An arginine lies on one strand of the target, a DUF1828 domain-containing protein, with a phenylalanine close by on either side. Our binder is a 122-residue nanobody that covers this strand and reaches toward nearby acidic residues. All structures and binding outcomes here come from computer prediction, not from measurement.

Target sequence: MLDLYEAVKNCKLGAFLRTFENRIIITTLIFFKNYDESVALYIEPTDEENTYIISDCHSVTDYWETMYINPDDFKEQISKIGISFEDRCFNSKIYATNEQDLHSSIWRFIEKLFLLANIELLK

Starting nanobody: QVQLVESGGGLVQAGASLRLSCAASGSISSSRIRFMGWYRQAPGKQRELVAAIIKRRGHTNYADSVKGRFTISRDRAKNMVYLQMNSLKPEDTAVYYCNFVYLEGGSFEESWGQGTQVTVSS

A model of the two together, with the target as the first chain:
Amino acid sequence: MLDLYEAVKNCKLGAFLRTFENRIIITTLIFFKNYDESVALYIEPTDEENTYIISDCHSVTDYWETMYINPDDFKEQISKIGISFEDRCFNSKIYATNEQDLHSSIWRFIEKLFLLANIELLK
Amino acid sequence: QVQLVESGGGLVQAGASLRLSCAASGSISSSRIRFMGWYRQAPGKQRELVAAIIKRRGHTNYADSVKGRFTISRDRAKNMVYLQMNSLKPEDTAVYYCNFVYLEGGSFEESWGQGTQVTVSS
Repeated sequence: MLDLYEAVKNCKLGAFLRTFENRIIITTLIFFKNYDESVALYIEPTDEENTYIISDCHSVTDYWETMYINPDDFKEQISKIGISFEDRCFNSKIYATNEQDLHSSIWRFIEKLFLLANIELLK
Repeated sequence: QVQLVESGGGLVQAGASLRLSCAASGSISSSRIRFMGWYRQAPGKQRELVAAIIKRRGHTNYADSVKGRFTISRDRAKNMVYLQMNSLKPEDTAVYYCNFVYLEGGSFEESWGQGTQVTVSS
């Protein structure tokens, strides 16, 4: 069985981790352009085996608001990224049976957040 | 060096309210603070995270046992964090600690308060 805390720690995000019940809170050293607050994430197991939810803790939404980016102007581009949005947070459901798959999924999620943060560059 | 001082604890009856405060001292910009949390530790138990703010603009998290009764908040200008505790129960009896995590020289540092006692009698 995957030890979620150790697996996330080994992802080497340069991050500060806290366990809050079954949730790993991840404060990273990853920054969007011209913004002085780093990306925050959480990850938690679901009822389904080897399945997790990862969230950006409204990091993108905070960034958009600070940078005066209106997501309504980019609906098509946002839709193409293929990421769930609820309650100001971007979320993904990921499947991982080992540490390497979990790391790949976390980095893929972060890549999507960068695409969202740079949405004005996508036509 | 950031030092934290809690206040607002005390002895109250079940159903009462208390407001805990945590003041950060030292020269720290609110922009460097990355986590603010309230923990509690009852006798014979492990310290547990009760409530946290993980973003400057407020992303709050609560333990299931306190949802709807406790509210964490902050004063960004004064580097203060608060825990409003309503509908207190005897099981809320614990020493309450605040914890800040902040960015210092490219790495995370953390500070803990010395704690404030909350006792809820039935």

Numbering runs sequentially along each chain, not by an antibody scheme. Each round mutates the incumbent, the best design so far.

## Round 1

In the binder, CDR2's His59 rests against target Tyr42, Cys57 and His58, and CDR3's Phe108 against target Ala15, Phe16, Thr27 and Leu29. Do His59Tyr and Phe108Tyr leave affinity unchanged?

Prediction: No, modelled affinity increases, and both mutations carry forward. Tyr59 keeps target Cys57 and His58, while Tyr108 keeps Ala15 and Phe16. These sparser contacts do not explain the gain, and neither mutation can be credited alone.

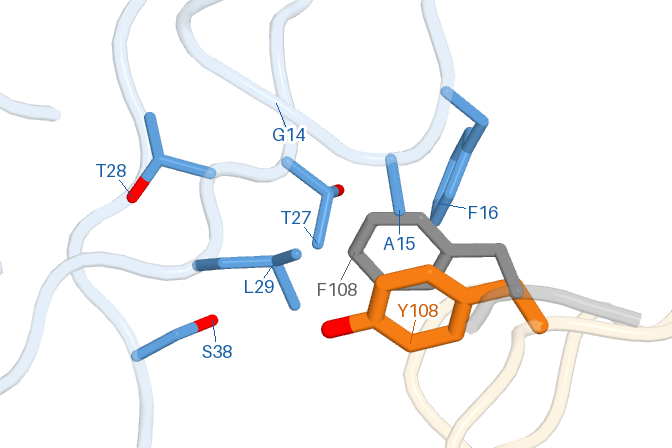
Phe108Tyr, with the old side chain gray, the new one orange, and target residues, including Ala15 and Phe16, blue. Here and below, any dashes link polar atoms that lie close in one sampled model; the text follows the consensus of the predictions, so the two can differ.

## Round 2

Binder Gly58, in CDR2, only grazes target His58. Is it true that Gly58Thr would impair recognition?

Prediction: True, recognition would be severely impaired. Threonine also just grazes His58, so the cause may lie in the loop, which could need a backbone shape that glycine adopts easily.

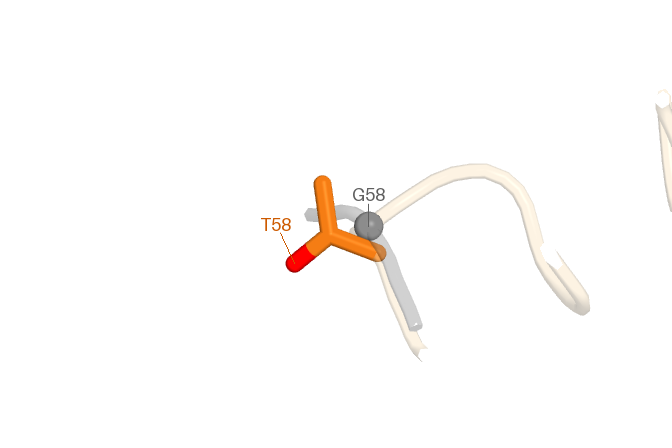
Gly58Thr, with no target residue close enough to draw.

## Round 3

Binder Glu110, in CDR3, forms a salt bridge with target Arg18. What is your call on Glu110Tyr: keep, cut or indifferent?

Prediction: Cut; computed binding worsens sharply. The variant cannot be placed reliably on the target, plausibly because neutral, bulky tyrosine cannot replace the charge pair.

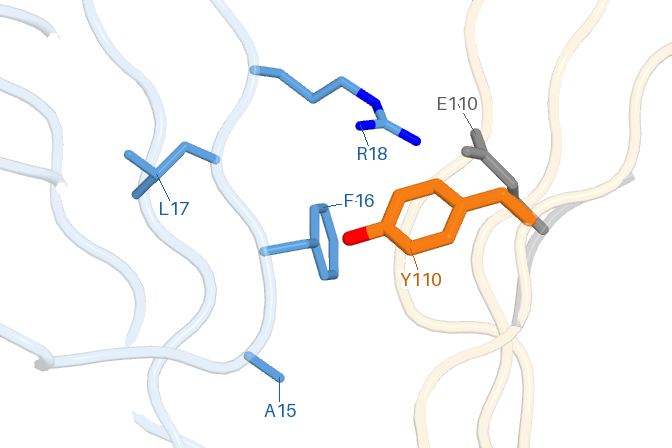
Glu110Tyr laid onto the incumbent's pose, near target Phe16 and Arg18.

## Round 4

Binder Asn61, in CDR2, touches target Phe20 and hydrogen-bonds to Arg23. True or false: Asn61Phe strengthens binding.

Prediction: True, predicted binding improves, and Phe61 joins the incumbent. The ring gives up the hydrogen bond but nestles against target Phe20, Ile25 and Tyr42. Covering this hydrophobic patch probably outweighs the lost polar contact.

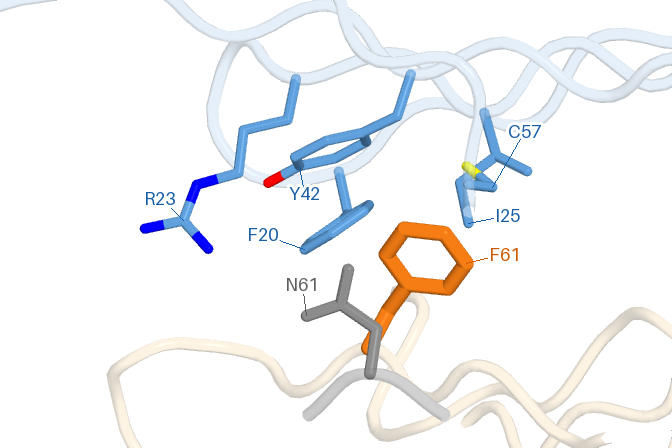
Asn61Phe beside target Phe20, Arg23, Ile25 and Tyr42.

## Round 5

Binder Arg57, in CDR2, forms salt bridges with target Asp62 and Glu65, while CDR3's Leu103 skims target Leu29 and Phe31. Do Arg57Tyr and Leu103Asn compromise recognition?

Prediction: Yes, modelled recognition is compromised. Tyr57 still touches Asp62 but loses the salt bridges, and Asn103 remains peripheral. Losing positive charge beside an acidic helix is the likelier cause, though the pair is not separated.

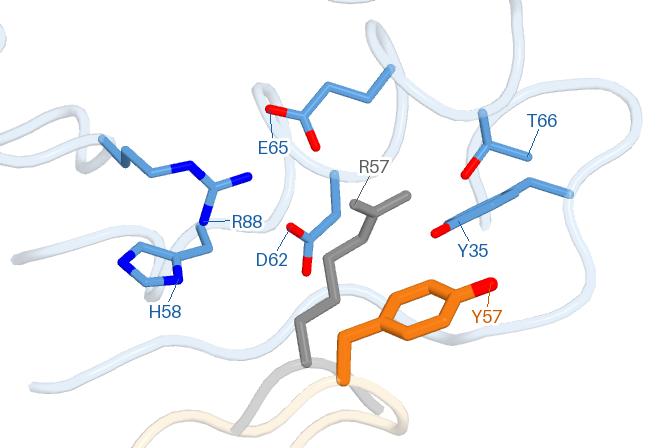
Arg57Tyr near target Asp62, Glu65 and Thr66.

## Round 6

Binder Phe61 covers target Phe20, Ile25 and Tyr42, and binder Glu110 pairs with target Arg18. Do Phe61Asn and Glu110Asp together raise, lower or preserve binding?

Prediction: They lower it. Asp110 keeps the salt bridge, whereas Asn61 regains target Arg23 but leaves Ile25 and Tyr42. Undoing round 4 could account for the decline, although the shorter acid may contribute.

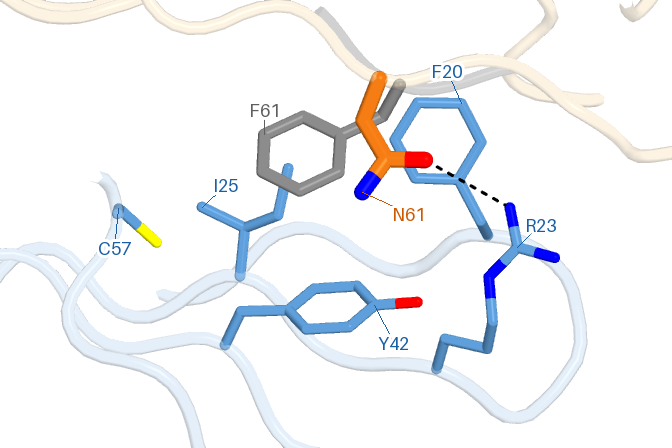
Phe61Asn beside target Phe20, Arg23, Ile25 and Tyr42.

## Round 7

Binder Tyr108 now lies against target Phe16, Thr27 and Leu29, hydrogen-bonding to Ser38 and the Thr28 backbone. Binder Glu110 still pairs with target Arg18. Do Tyr108Arg and Glu110Met leave affinity intact?

Prediction: No, expected affinity drops steeply, and no dependable pose emerges. As in round 3, the acid facing Arg18 is gone, but losing the aromatic ring may also matter.

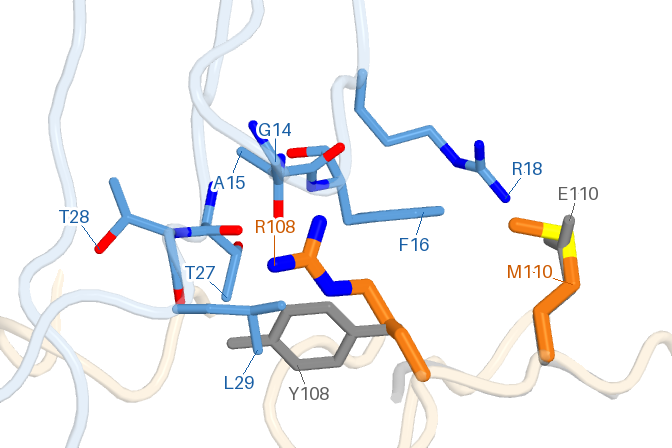
Tyr108Arg and Glu110Met laid onto the incumbent's pose, near target Phe16, Arg18 and Leu29.

## Round 8

Binder Ser31, in CDR1, has no lasting contact with the target. Is it true that Ser31Thr would impair recognition?

Prediction: Not true; recognition stays steady in the model, and the incumbent stands. Threonine finds no partner either, so its extra methyl group probably lies outside the interface.

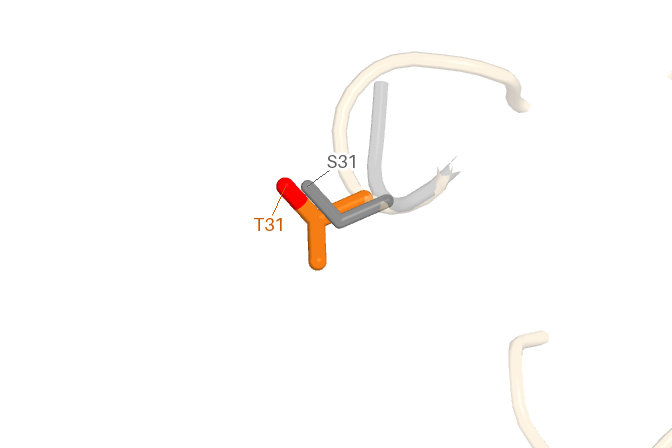
Ser31Thr, with no target residue near enough to show.

## Round 9

Binder Tyr108 sets its ring against target Phe16, Thr27 and Leu29, with hydrogen bonds to Thr28 and Ser38. Your call on Tyr108Phe: keep, cut or indifferent?

Prediction: Indifferent; computed binding is flat, so Tyr108 stays. Phenylalanine loses the hydrogen bonds but keeps the packing and adds target Ala15. The hydroxyl seems dispensable, which suggests that His59Tyr drives the gain in round 1.

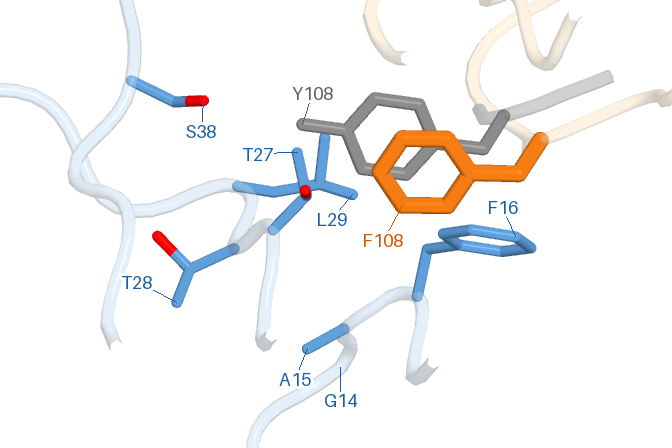
Tyr108Phe among target Phe16, Thr27, Leu29 and Ser38.

## Round 10

Binder Lys55, in CDR2, forms a salt bridge with target Glu37, touches His58, and hydrogen-bonds to Ser59 and the Ser38 backbone. Binder Tyr108 sits as before. True or false: Lys55Gly with Tyr108Phe strengthens binding.

Prediction: False; predicted binding is essentially unchanged, and neither mutation is kept. Phe108 preserves the ring packing, while Gly55 hardly reaches Glu37. Other binder residues may compensate: Arg76 pairs with target Glu37, and Arg56 picks up target Tyr35 and Thr66.

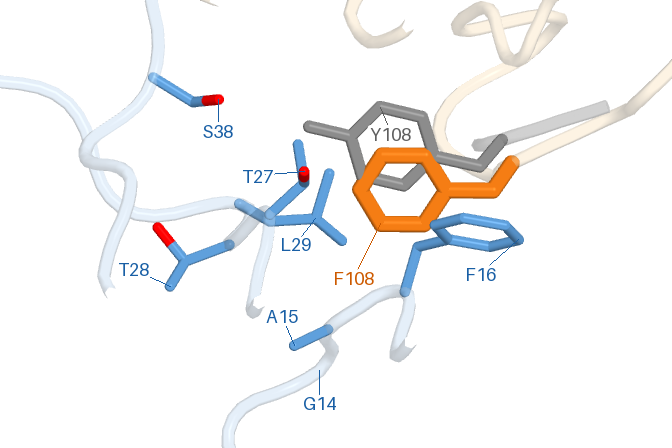
Tyr108Phe near target Ala15, Phe16, Thr28 and Leu29.

## Round 11

Binder Arg34, in CDR1, touches target Thr27 and hydrogen-bonds to the Asp36 backbone. The backbone of binder Gly58 now hydrogen-bonds to target His58. Do Arg34Thr and Gly58Tyr compromise recognition?

Prediction: Yes, modelled recognition suffers badly. Thr34 keeps only Thr27, and Tyr58 loses the bond to His58. Round 2 casts suspicion on replacing glycine, but either mutation could contribute.

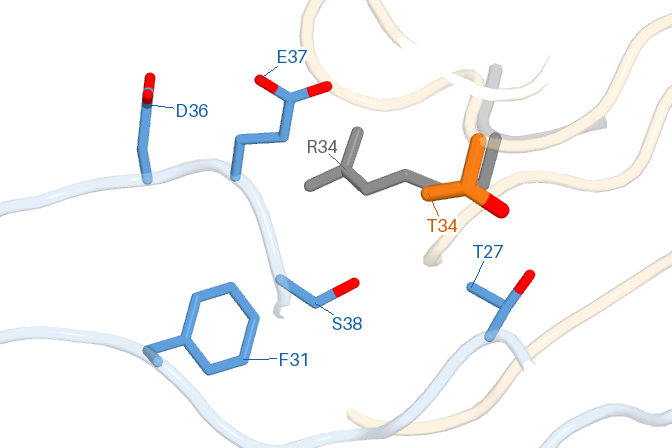
Arg34Thr near target Thr27, Asp36 and Glu37.

## Round 12

Binder Arg34 still contacts target Thr27 and the Asp36 backbone. Does Arg34Met raise, lower or preserve binding?

Prediction: It preserves it, and the incumbent remains. Methionine touches Thr27 without the hydrogen bond to Asp36. That bond therefore looks optional, pointing further toward Gly58Tyr as the trouble in round 11.

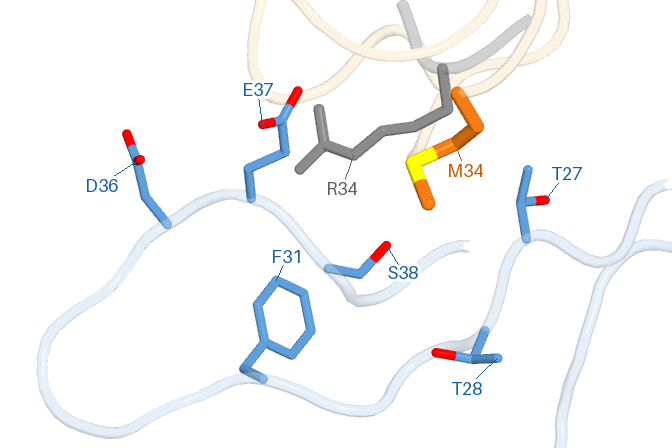
Arg34Met near target Thr27, Asp36 and Ser38.

## Round 13

Binder Tyr59 leans on target Cys57, His58 and Cys89. Does Tyr59Lys leave affinity intact?

Prediction: No, expected affinity falls a long way. Lysine keeps His58 but loses the cysteines. A flexible, charged chain probably covers this weakly polar surface less well than a broad ring.

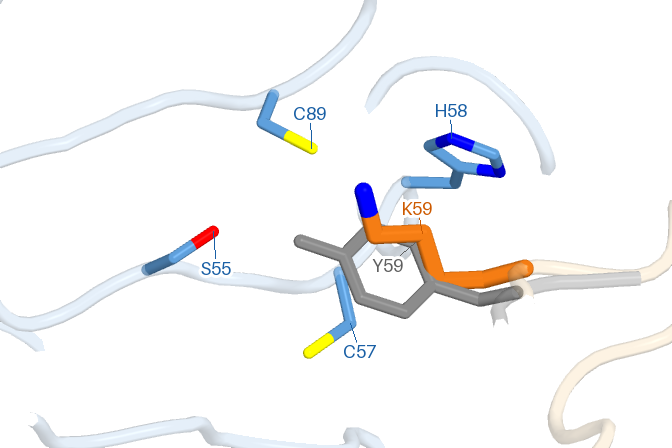
Tyr59Lys beside target Cys57, His58 and Cys89.

## Round 14

Binder Phe35, in CDR1, lies against target Phe16 and Arg18. Is it true that Phe35Tyr would impair recognition?

Prediction: Not true; computed recognition holds steady, and Phe35 stays. The tyrosine loses Phe16 but still meets Arg18, so either ring seems adequate.

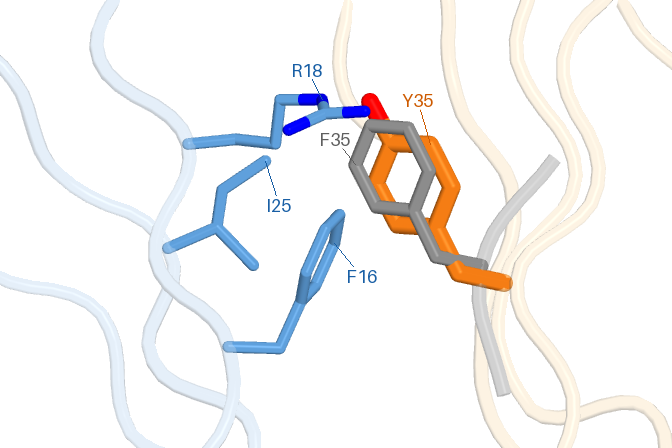
Phe35Tyr beside target Phe16, Arg18 and Ile25.

## Round 15

Binder Val101, in CDR3, makes a hydrophobic contact with target Phe16. Your call on Val101Asp: keep, cut or indifferent?

Prediction: Keep; predicted binding improves, and Asp101 enters the incumbent. It still touches target Phe16, adding a salt bridge with Arg18 and a hydrogen bond to Thr27. These polar partners probably repay the cost of bringing a charge into the interface, even though binder Tyr39 loses its hydrogen bond to Arg18.

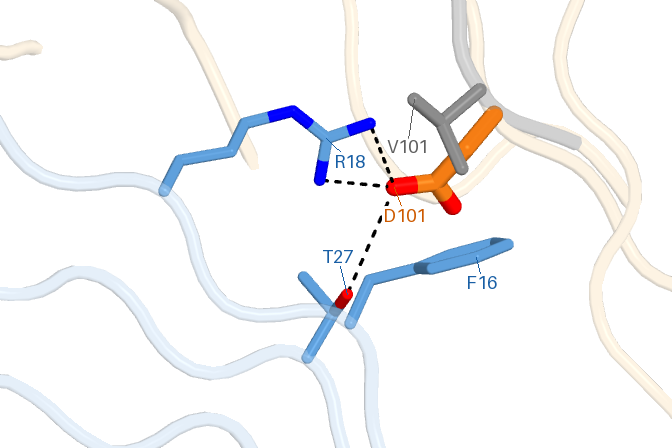
Val101Asp beside target Phe16, Arg18 and Thr27.

## Round 16

Binder Lys55 engages target Glu37, Ser38, His58 and Ser59, and the backbone of binder Gly58 bonds to target His58. True or false: Lys55Gly with Gly58Asp strengthens binding.

Prediction: False; modelled binding gets much weaker. Gly55 merely brushes Glu37, and Asp58 finds no stable partner. Since Lys55Gly is tolerated in round 10, replacing Gly58 is again the likelier cause.

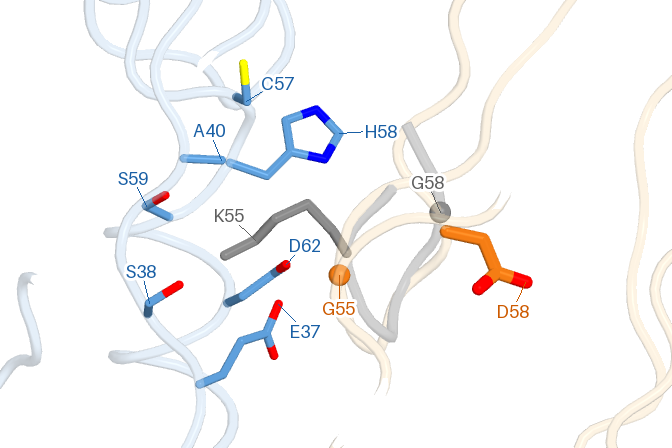
Lys55Gly and Gly58Asp near target Glu37, His58, Ser59 and Asp62.

## What the target wants

The best design is the incumbent from round 15, carrying His59Tyr, Asn61Phe, Val101Asp and Phe108Tyr. It is predicted to bind far better than the starting nanobody, with a confidently modelled interface.

Final nanobody: QVQLVESGGGLVQAGASLRLSCAASGSISSSRIRFMGWYRQAPGKQRELVAAIIKRRGYTFYADSVKGRFTISRDRAKNMVYLQMNSLKPEDTAVYYCNFDYLEGGSYEESWGQGTQVTVSS

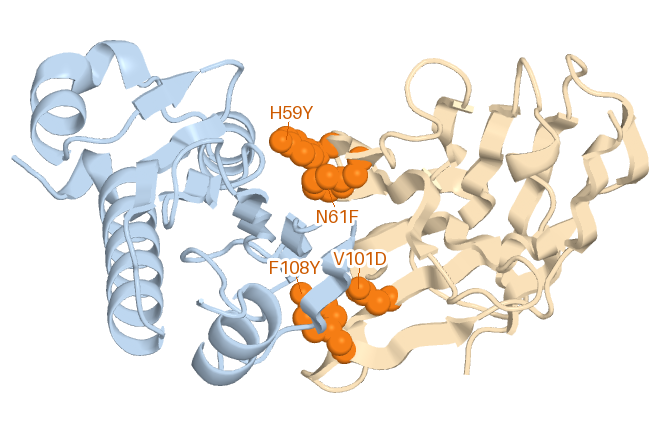
The final complex, with the target pale blue, the binder pale orange and the mutated side chains as orange spheres.

The predictions favor acidic binder residues near target Arg18: aspartate at 101 and glutamate at 110. Both variants without an acid at 110 fare very poorly, although Glu110's salt bridge is no longer evident in the final design.

They also favor aromatic rings on the binder: Phe61 over target Phe20, Ile25 and Tyr42; Tyr59 against target Cys57, His58 and Cys89; and tyrosine or phenylalanine at 108 beside target Phe16. Binder position 58 is best left as glycine, and 57 probably as arginine, facing target Asp62 and Glu65.

Binder positions 31, 34, 35 and 55 each tolerate a substitution without predicted gain. The changes to avoid, by these predictions, are adding a side chain at 58, removing the acid at 110, and trading the rings at 59 and 61 for lysine and asparagine, respectively.